The target is a DUF3168 domain-containing protein from Planococcus.

Target sequence: MKEVEHLTTNLIPTVELQKAVYQKLSAHYTTYDLRPPNAQFPYILIGEDVTVDNLTKGDKRTTHNLTIHTFSQSTKSLESKTMNHLVKESLLNDLELSGFYVDLNKLSMMMTTKEEETDGAIHHGIIQFDITIREK

Starting antibody Fv, with heavy (HC) and light (LC) chains each numbered sequentially: VH: QVQLVQSGAEVKKPGSSVKVSCKASGGTFNDNHTSWVRQAPGQGLEWMGRIDPIYDTANYAQKFQGRVTITADKSTSTAYMELSSLRSEDTAVYYCARRVNLRSSSGGYSSTEVWGQGTAVTVSS VL: DIQMTQSPSSLSASVGDRVTITCRASQSVSYALSWYQQKPGKAPKLLIYAASLLASGVPSRFSGSGSGTDFTLTITSLQPEDFATYYCQQLYDYTFTFGQGTKVEIK

A model of the two together, with the target as the first chain:
């Protein structure tokens, strides 16, 4: 085993979390961190990251409630359900961030809403995670 | 419609490098990663790596780690794949590919992939 | 890297036949599985994404099923234009490995 001097960097927790999430999800579906004007279905939107610092002295942890949105326009709900399941599986397993440990990662909520449109129903998945990360 | 146009065929000597380009035109630019895939004569498809359009992060297949470099130039909508220390086993057609979403004339939306035309690279003495 | 194994390596079939090709992953890839068709001298064409969703412009005689480690591509009534080589690809992790391919030939 090689001993390496640990180099501390000024990495931003929300930025590194979003980057890691993007890397996992963009493999499967078109993924945005900011929705473009003419986004075409199906796609994933990396949504809100509600961050809470640890209140205990000396602890360098942050807890993130991260919302992921999925959007599908199909005559069947299969695409939306498959997207939501894949988002869940991809983010709960083997999520790795540069400069941080993932101490806790759990699904906090998963739901789907449906909007009837003239062009067909839009299925909107909302998947939320509670993720606690700690500086390495 | 998104189209991917690759650079032309190349003949290379062992030990040299090749850099293949893949220019995107039409459609929504930088929506998706660009993958690189090669196929040796009579062989199957071999995924080499990809680059994402947001963070410019590349991921490589273990086999090519250390020999391949994938980059992108957003200003020209062009991705590049460079393979170094070429050997005769690297003789192949090299493809770029990108996922796109299309509005169907029969209703709804679906995904497909756009592939470049392929770039033949021959490595010989 | 996740290894993908296709079966069979080749098969012979007649127009109108039902054809089934399988793909096995070395670990779970959830639903992150695509199927491709390739004809000689051409780039591959996406048929199925997310294990079971039909790509744009693909005929409904093609279908995909499975999740986790075991996946199936089915052609319910083989047509003359379906004689080609078929590949699966996993897109679950940071590398997107292909299976070795299955050649479908005319009997």
């Amino acid at each position: 085993m090689k001993e390496v001097e640990h180099l501390t960097t000024n990495l931003i927790p929300t930025v590194e979390l979003q980057k890691a999430v993007y890397q996992k999800l963009s493999a499967h579906y078109t993924t945005y961190d900011l929705r473009p004007p003419n986004a075409q279905f199906p796609y994933i939107l990396i949504g809100e990251d509600v961050t809470v610092d640890n209140l205990t002295k000396g602890d360098k942890r942050t807890t993130h409630n991260l919302t992921i949105h999925t959007f599908s326009q199909s005559t069947k709900s299969l695409e939306s359900k498959t997207m939501n399941h894949l988002v869940k599986e991809s983010l709960l397993n083997d999520l790795e961030l540069s400069g941080f440990y993932v101490d806790l990662n759990k699904l906090s909520m998963m739901m789907t809403t449906k909007e009837e449109e003239t062009d067909g129903a839009i299925h909107h998945g909302i998947i939320q995670f509670d993720i606690t990360i700690r500086e390495k | 419609q998104v189209q991917l146009v690759q650079s032309g065929a190349e003949v290379k000597k062992p030990g040299s490098s090749v850099k293949v380009s893949c220019k995107a035109s039409g459609g929504t630019f930088n929506d998706n990663h660009t993958s690189w895939v090669r196929q040796a004569p009579g062989q199957g498809l071999e995924w080499m790596g990809r680059i994402d359009p947001i963070y410019d992060t590349a991921n490589y297949a273990q086999k090519f780690q250390g020999r391949v470099t994938i980059t992108a130039d957003k200003s020209t909508s062009t991705a590049y794949m460079e393979l170094s220390s070429l050997r005769s086993e690297d003789t192949a057609v090299y493809y770029c590919a990108r996922r796109v979403n299309l509005r169907s004339s029969s209703g709804g939306y679906s995904s497909t992939e756009v592939w470049g035309q392929g770039t033949a690279v021959t490595v010989s003495s | 890297d996740i290894q993908m194994t296709q079966s069979p390596s080749s098969l012979s079939a007649s127009v109108g036949d039902r054809v089934t090709i399988t793909c096995r992953a070395s670990q779970s890839v959830s639903y992150a599985l695509s199927w491709y068709q390739q004809k000689p001298g051409k780039a591959p064409k996406l048929l199925i994404y997310a294990a079971s969703l039909l790509a744009s412009g693909v005929p409904s005689r093609f279908s995909g099923s499975g999740s986790g480690t075991d996946f199936t591509l089915t052609i319910t009534s083989l047509q003359p234009e379906d004689f080609a080589t078929y590949y699966c690809q996993q897109l679950y992790d940071y590398t997107f490995t292909f299976g070795q391919g299955t050649k479908v030939e005319i009997k």

All structures and outcomes described here come from computation, not from experiment.

For HC D52->Y, the predicted direction of binding is downward. In CDR-H2, the aspartate lies against target Y22 and hydrogen-bonds to target Q23. Tyrosine touches both but lacks that bond, and HC R50 and HC N32 also lose hydrogen bonds. New ones from HC T57 and LC Y94 do not make up the difference, suggesting that the ring disturbs a polar network suited to a short side chain.

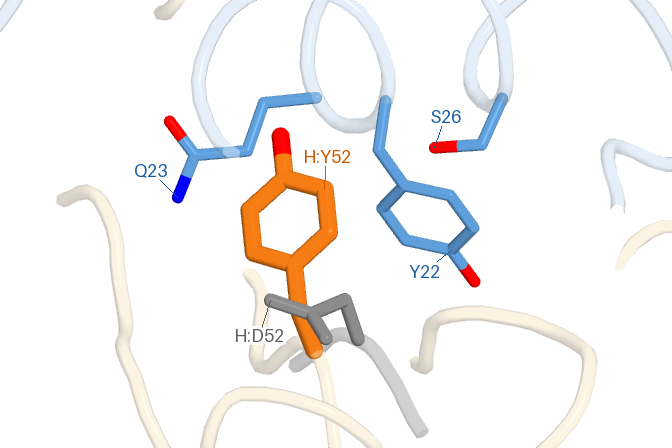
HC D52->Y beside target Y22, Q23 and S26, with the old side chain in gray, the new one in orange and target residues in blue. Dashes in these pictures mark polar contacts in a single prediction; the text follows the consensus of the predictions, so the two can differ.

If HC Y109->M + LC S30->G is applied to the parent, predicted binding goes down. The CDR-H3 tyrosine rests on target Q40, F41 and Q73, whereas methionine keeps only the F41 packing and the backbone bond to Q73. In CDR-L1, glycine gives up most of the serine's contact with target E89. Either loss could outweigh the contacts gained by LC L91 and LC Y92.

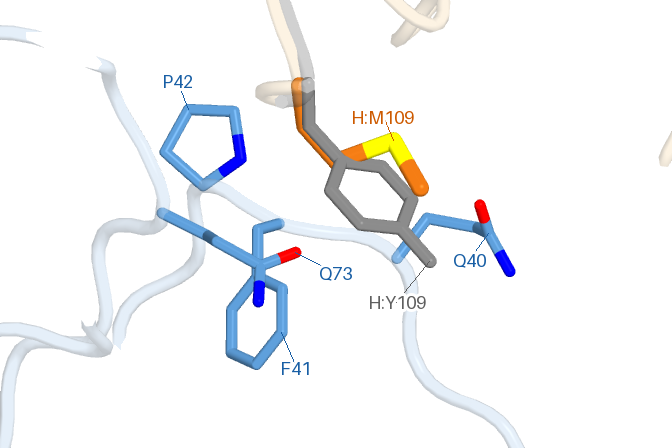
HC Y109->M with target Q40, F41, P42 and Q73.

With HC R99->T engineered in, the target is expected to find the binder an essentially unchanged partner. The CDR-H3 arginine hydrogen-bonds to the backbone of target H28, while the shorter threonine makes no lasting contact. That bond may be dispensable, or offset by a new backbone bond between HC G108 and target D119. The parent is retained.

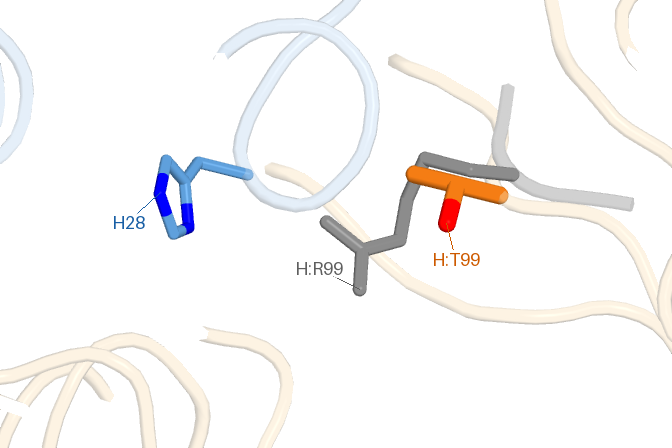
HC R99->T with target H28.

Carrying HC D31->L + LC Y31->W, the modelled complex appears far less stable than the parent. Leucine in CDR-H1 cannot reproduce the aspartate's hydrogen bond to target Y32 and only grazes that residue. In CDR-L1, tryptophan stays on target H85 but trades T82 for L86. HC R50 and HC D52 also lose bonds to target Q23, although a few contacts form elsewhere. The damage cannot be assigned to either replacement alone.

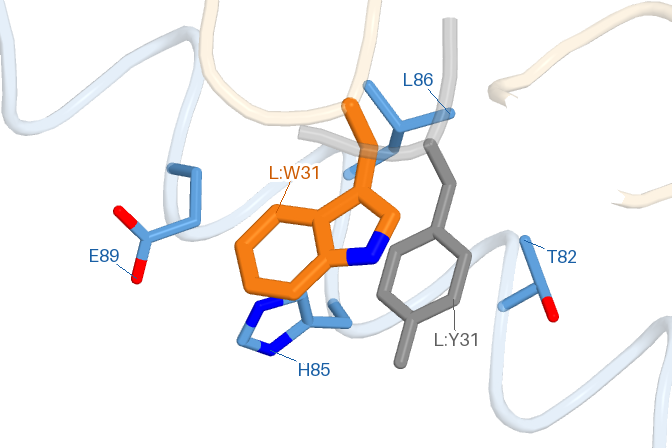
LC Y31->W with target T82, H85, L86 and E89.

Consider HC Y109->T + LC S30->N. The pair is predicted to hurt binding. Threonine loses the tyrosine's whole footprint on target Q40, F41 and Q73, including the backbone bond, while asparagine preserves the contact with target E89. The vacated CDR-H3 site is the likelier cause, though this variant does not isolate it.

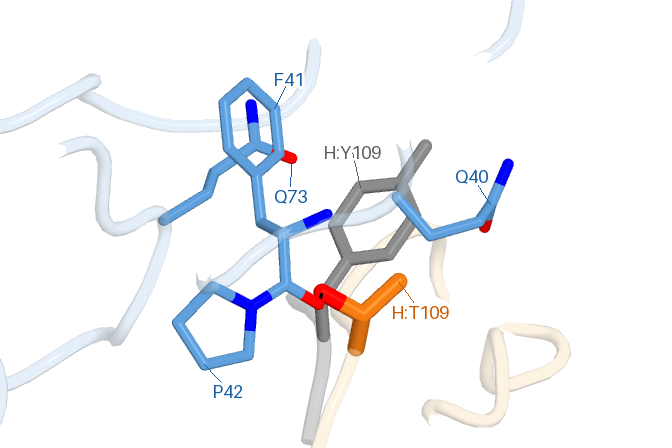
HC Y109->T with target Q40, F41, P42 and Q73.

HC T57->I is expected to raise affinity for the target. Both side chains at this CDR-H2 position lie against target Q23. Isoleucine keeps threonine's branched shape while exchanging the hydroxyl for more hydrocarbon, which may better cover the nonpolar stem of the glutamine. Hydrogen bonds also appear from HC Y55 to target D33 and from the LC A50 backbone to target H28. This variant becomes the parent.

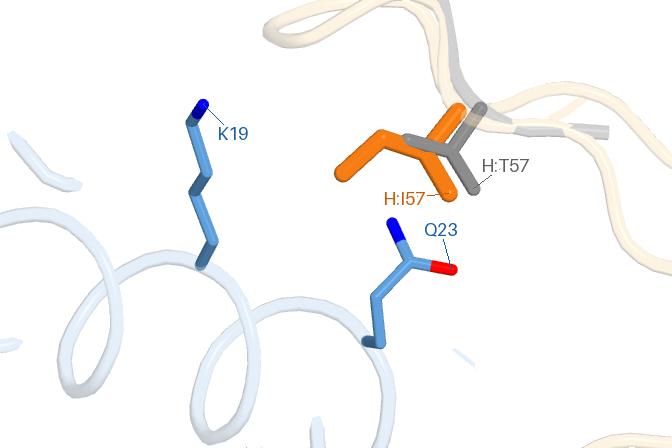
HC T57->I with target K19 and Q23.

For HC I54->V, predicted binding shows no clear shift in either direction. Valine, one carbon smaller, maintains this CDR-H2 position's contact with target Y22, so the extra carbon seems to add little. The bond from HC Y55 to target D33 disappears at no evident cost. The parent keeps its isoleucine.

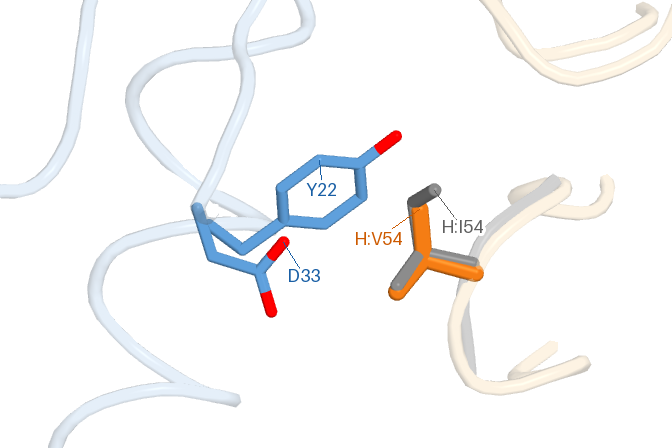
HC I54->V with target Y22 and D33.

If HC Y109->N + LC L91->A is applied, computed binding stays about flat. Asparagine gives up target Q73 but still touches Q40 and F41, and it hydrogen-bonds to the F41 backbone. In CDR-L3, a marginal leucine contact gives way to a bond from the alanine backbone to target H28. Other contacts rearrange, with HC N59 bonding to target Q23 as HC R50 loses a bond there. Gains and losses plausibly cancel, and neither replacement is kept.

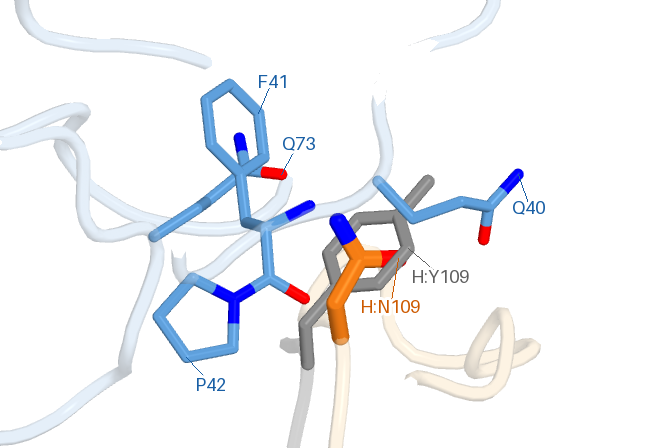
HC Y109->N with target Q40, F41, P42 and Q73.

With HC G108->L + HC S111->I engineered into CDR-H3, the target is predicted to find the binder a tighter partner. Where serine only brushes target P42, isoleucine sits against both Y29 and P42, whose rings suit a nonpolar neighbor. The leucine makes just glancing contact with target T75 and D119, so the isoleucine may contribute more, although neither is tested alone. LC Y31 gains target L86, while HC N101 loses some packing and HC Y55 its bond to target D33. Both replacements enter the parent.

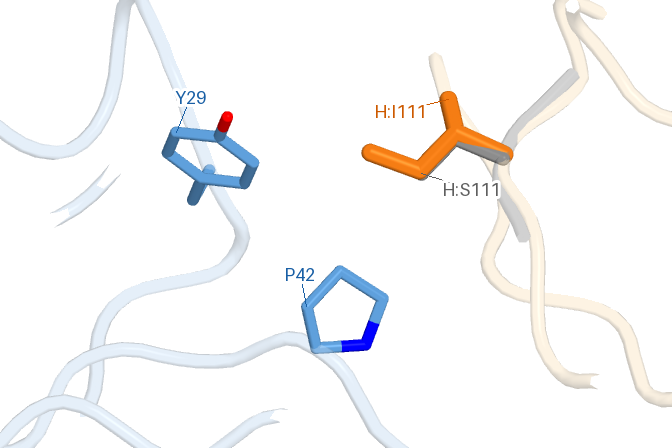
HC S111->I with target Y29 and P42.

Carrying HC Y55->S + LC A32->D, the modelled complex appears much less stable than the parent. The CDR-H2 tyrosine hydrogen-bonds to target Q18 and lies along K19 and Y22 of the same helix, while serine retains only K19. The CDR-L1 aspartate gains a bond to target H28, but HC D31 releases target Y32 and HC R50 loses a bond to target Q23. Removing the ring is a plausible cause, as is the cost of bringing a charge into the interface.

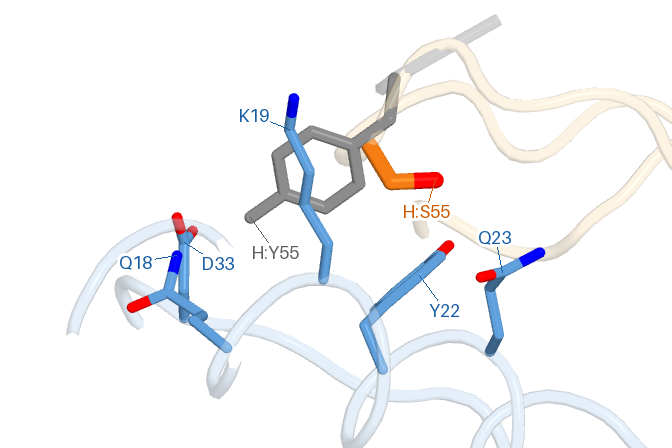
HC Y55->S with target Q18, K19, Y22, Q23 and D33.

Consider next HC R99->H + LC S52->I. Together they are predicted to weaken binding. Histidine scarcely reaches target H28, as is also true of arginine in this parent, and the CDR-L2 isoleucine makes fuller contact with target L78 than serine does. These contacts do not explain the decline.

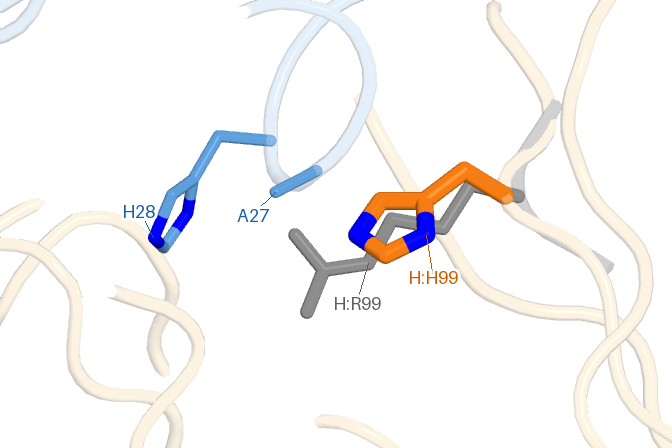
HC R99->H with target A27 and H28.

HC R99->D is expected to lower affinity sharply. The variant cannot be placed reliably on the target, so its contacts are unknown. Because threonine is tolerated here in the starting design, the problem may be the added negative charge more than the missing arginine.

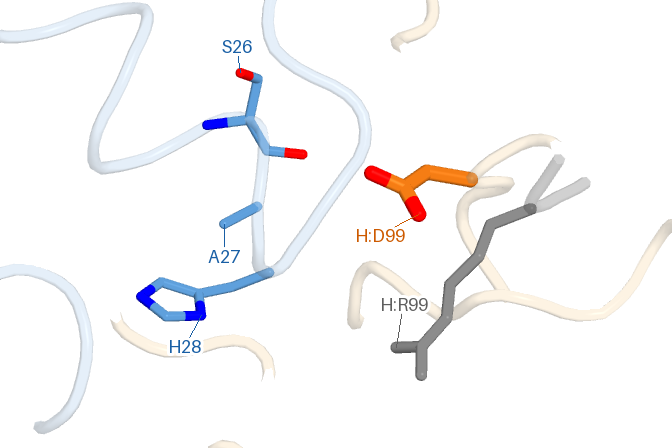
HC R99->D, laid onto the parent's pose, with target S26, A27 and H28.

For HC N32->R + HC Y55->E, the predicted trend in binding is downward. In CDR-H1, arginine touches target Y29 and T30 but lacks the asparagine's hydrogen bond to T30. Glutamate keeps target Y22 while losing Q18 and K19, and both HC R50 and HC D52 lose bonds to target Q23. The result is consistent with a preference for tyrosine at HC 55, though the paired replacement may share the cost.

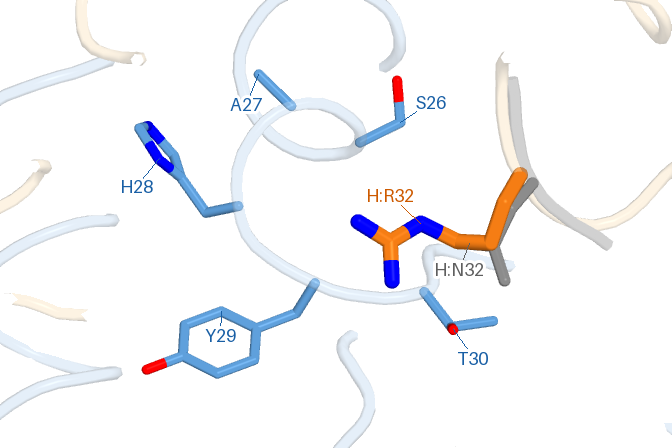
HC N32->R with target S26, A27, H28, Y29 and T30.

If HC N30->S + LC Y92->W is applied, predicted binding goes up. In CDR-L3, the tyrosine's hydrogen bond to the backbone of target E89 is exchanged for tryptophan packing against E89 and S90. Neither residue at HC 30, in CDR-H1, engages the target consistently, so the broader ring is the likelier source of the gain, although an indirect effect of serine remains possible. The gain comes despite HC H33 losing target S26 and A27, and HC I57 losing target K19. Both replacements are kept.

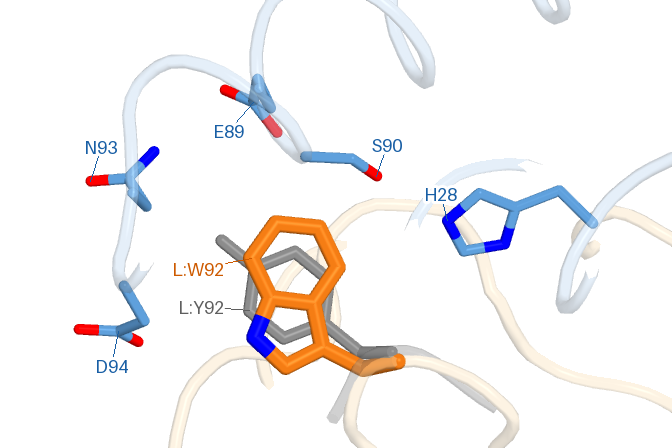
LC Y92->W with target H28, E89, S90, N93 and D94.

The best design carries HC N30->S + HC T57->I + HC G108->L + HC S111->I + LC Y92->W. It is predicted to bind far better than the starting design, and its interface is modelled with confidence.

Final sequence: VH: QVQLVQSGAEVKKPGSSVKVSCKASGGTFSDNHTSWVRQAPGQGLEWMGRIDPIYDIANYAQKFQGRVTITADKSTSTAYMELSSLRSEDTAVYYCARRVNLRSSSGLYSITEVWGQGTAVTVSS VL: DIQMTQSPSSLSASVGDRVTITCRASQSVSYALSWYQQKPGKAPKLLIYAASLLASGVPSRFSGSGSGTDFTLTITSLQPEDFATYYCQQLWDYTFTFGQGTKVEIK

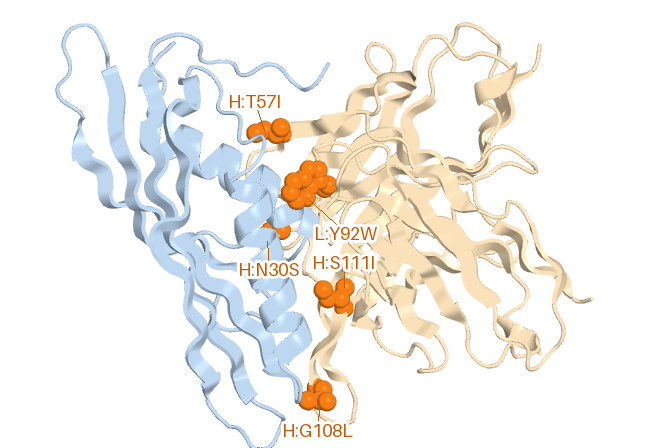
The final complex, with the target in pale blue, the binder in pale orange and side chains that differ from the start as orange spheres.

The predictions favor added nonpolar contact around an intact polar network. On the target helix bearing Q18, K19, Y22 and Q23, they favor tyrosine at HC 55, isoleucine at HC 57 and isoleucine or valine at HC 54, with HC R50 and HC D52 hydrogen-bonding to target Q23. On the target's loops, they favor HC I111 against Y29 and P42, adopted together with HC L108, and a side chain at HC 109 that reaches both Q40 and F41, as tyrosine and asparagine do. Polar residues complete this surface: HC D31 on target Y32, HC N32 on target T30, HC N101 on the backbone of target Q40 and P42, and HC R103 in a salt bridge with target D119. Along the target helix from L78 to S90, the favored design presents aromatic or aliphatic groups at LC Y31, LC Y49, LC L53 and LC W92.

The predictions disfavor tyrosine at HC 52 and especially aspartate at HC 99. On the less direct evidence of paired replacements, they also argue against serine or glutamate at HC 55, methionine or threonine at HC 109, and side chains that give up the polar contacts of HC D31 and HC N32.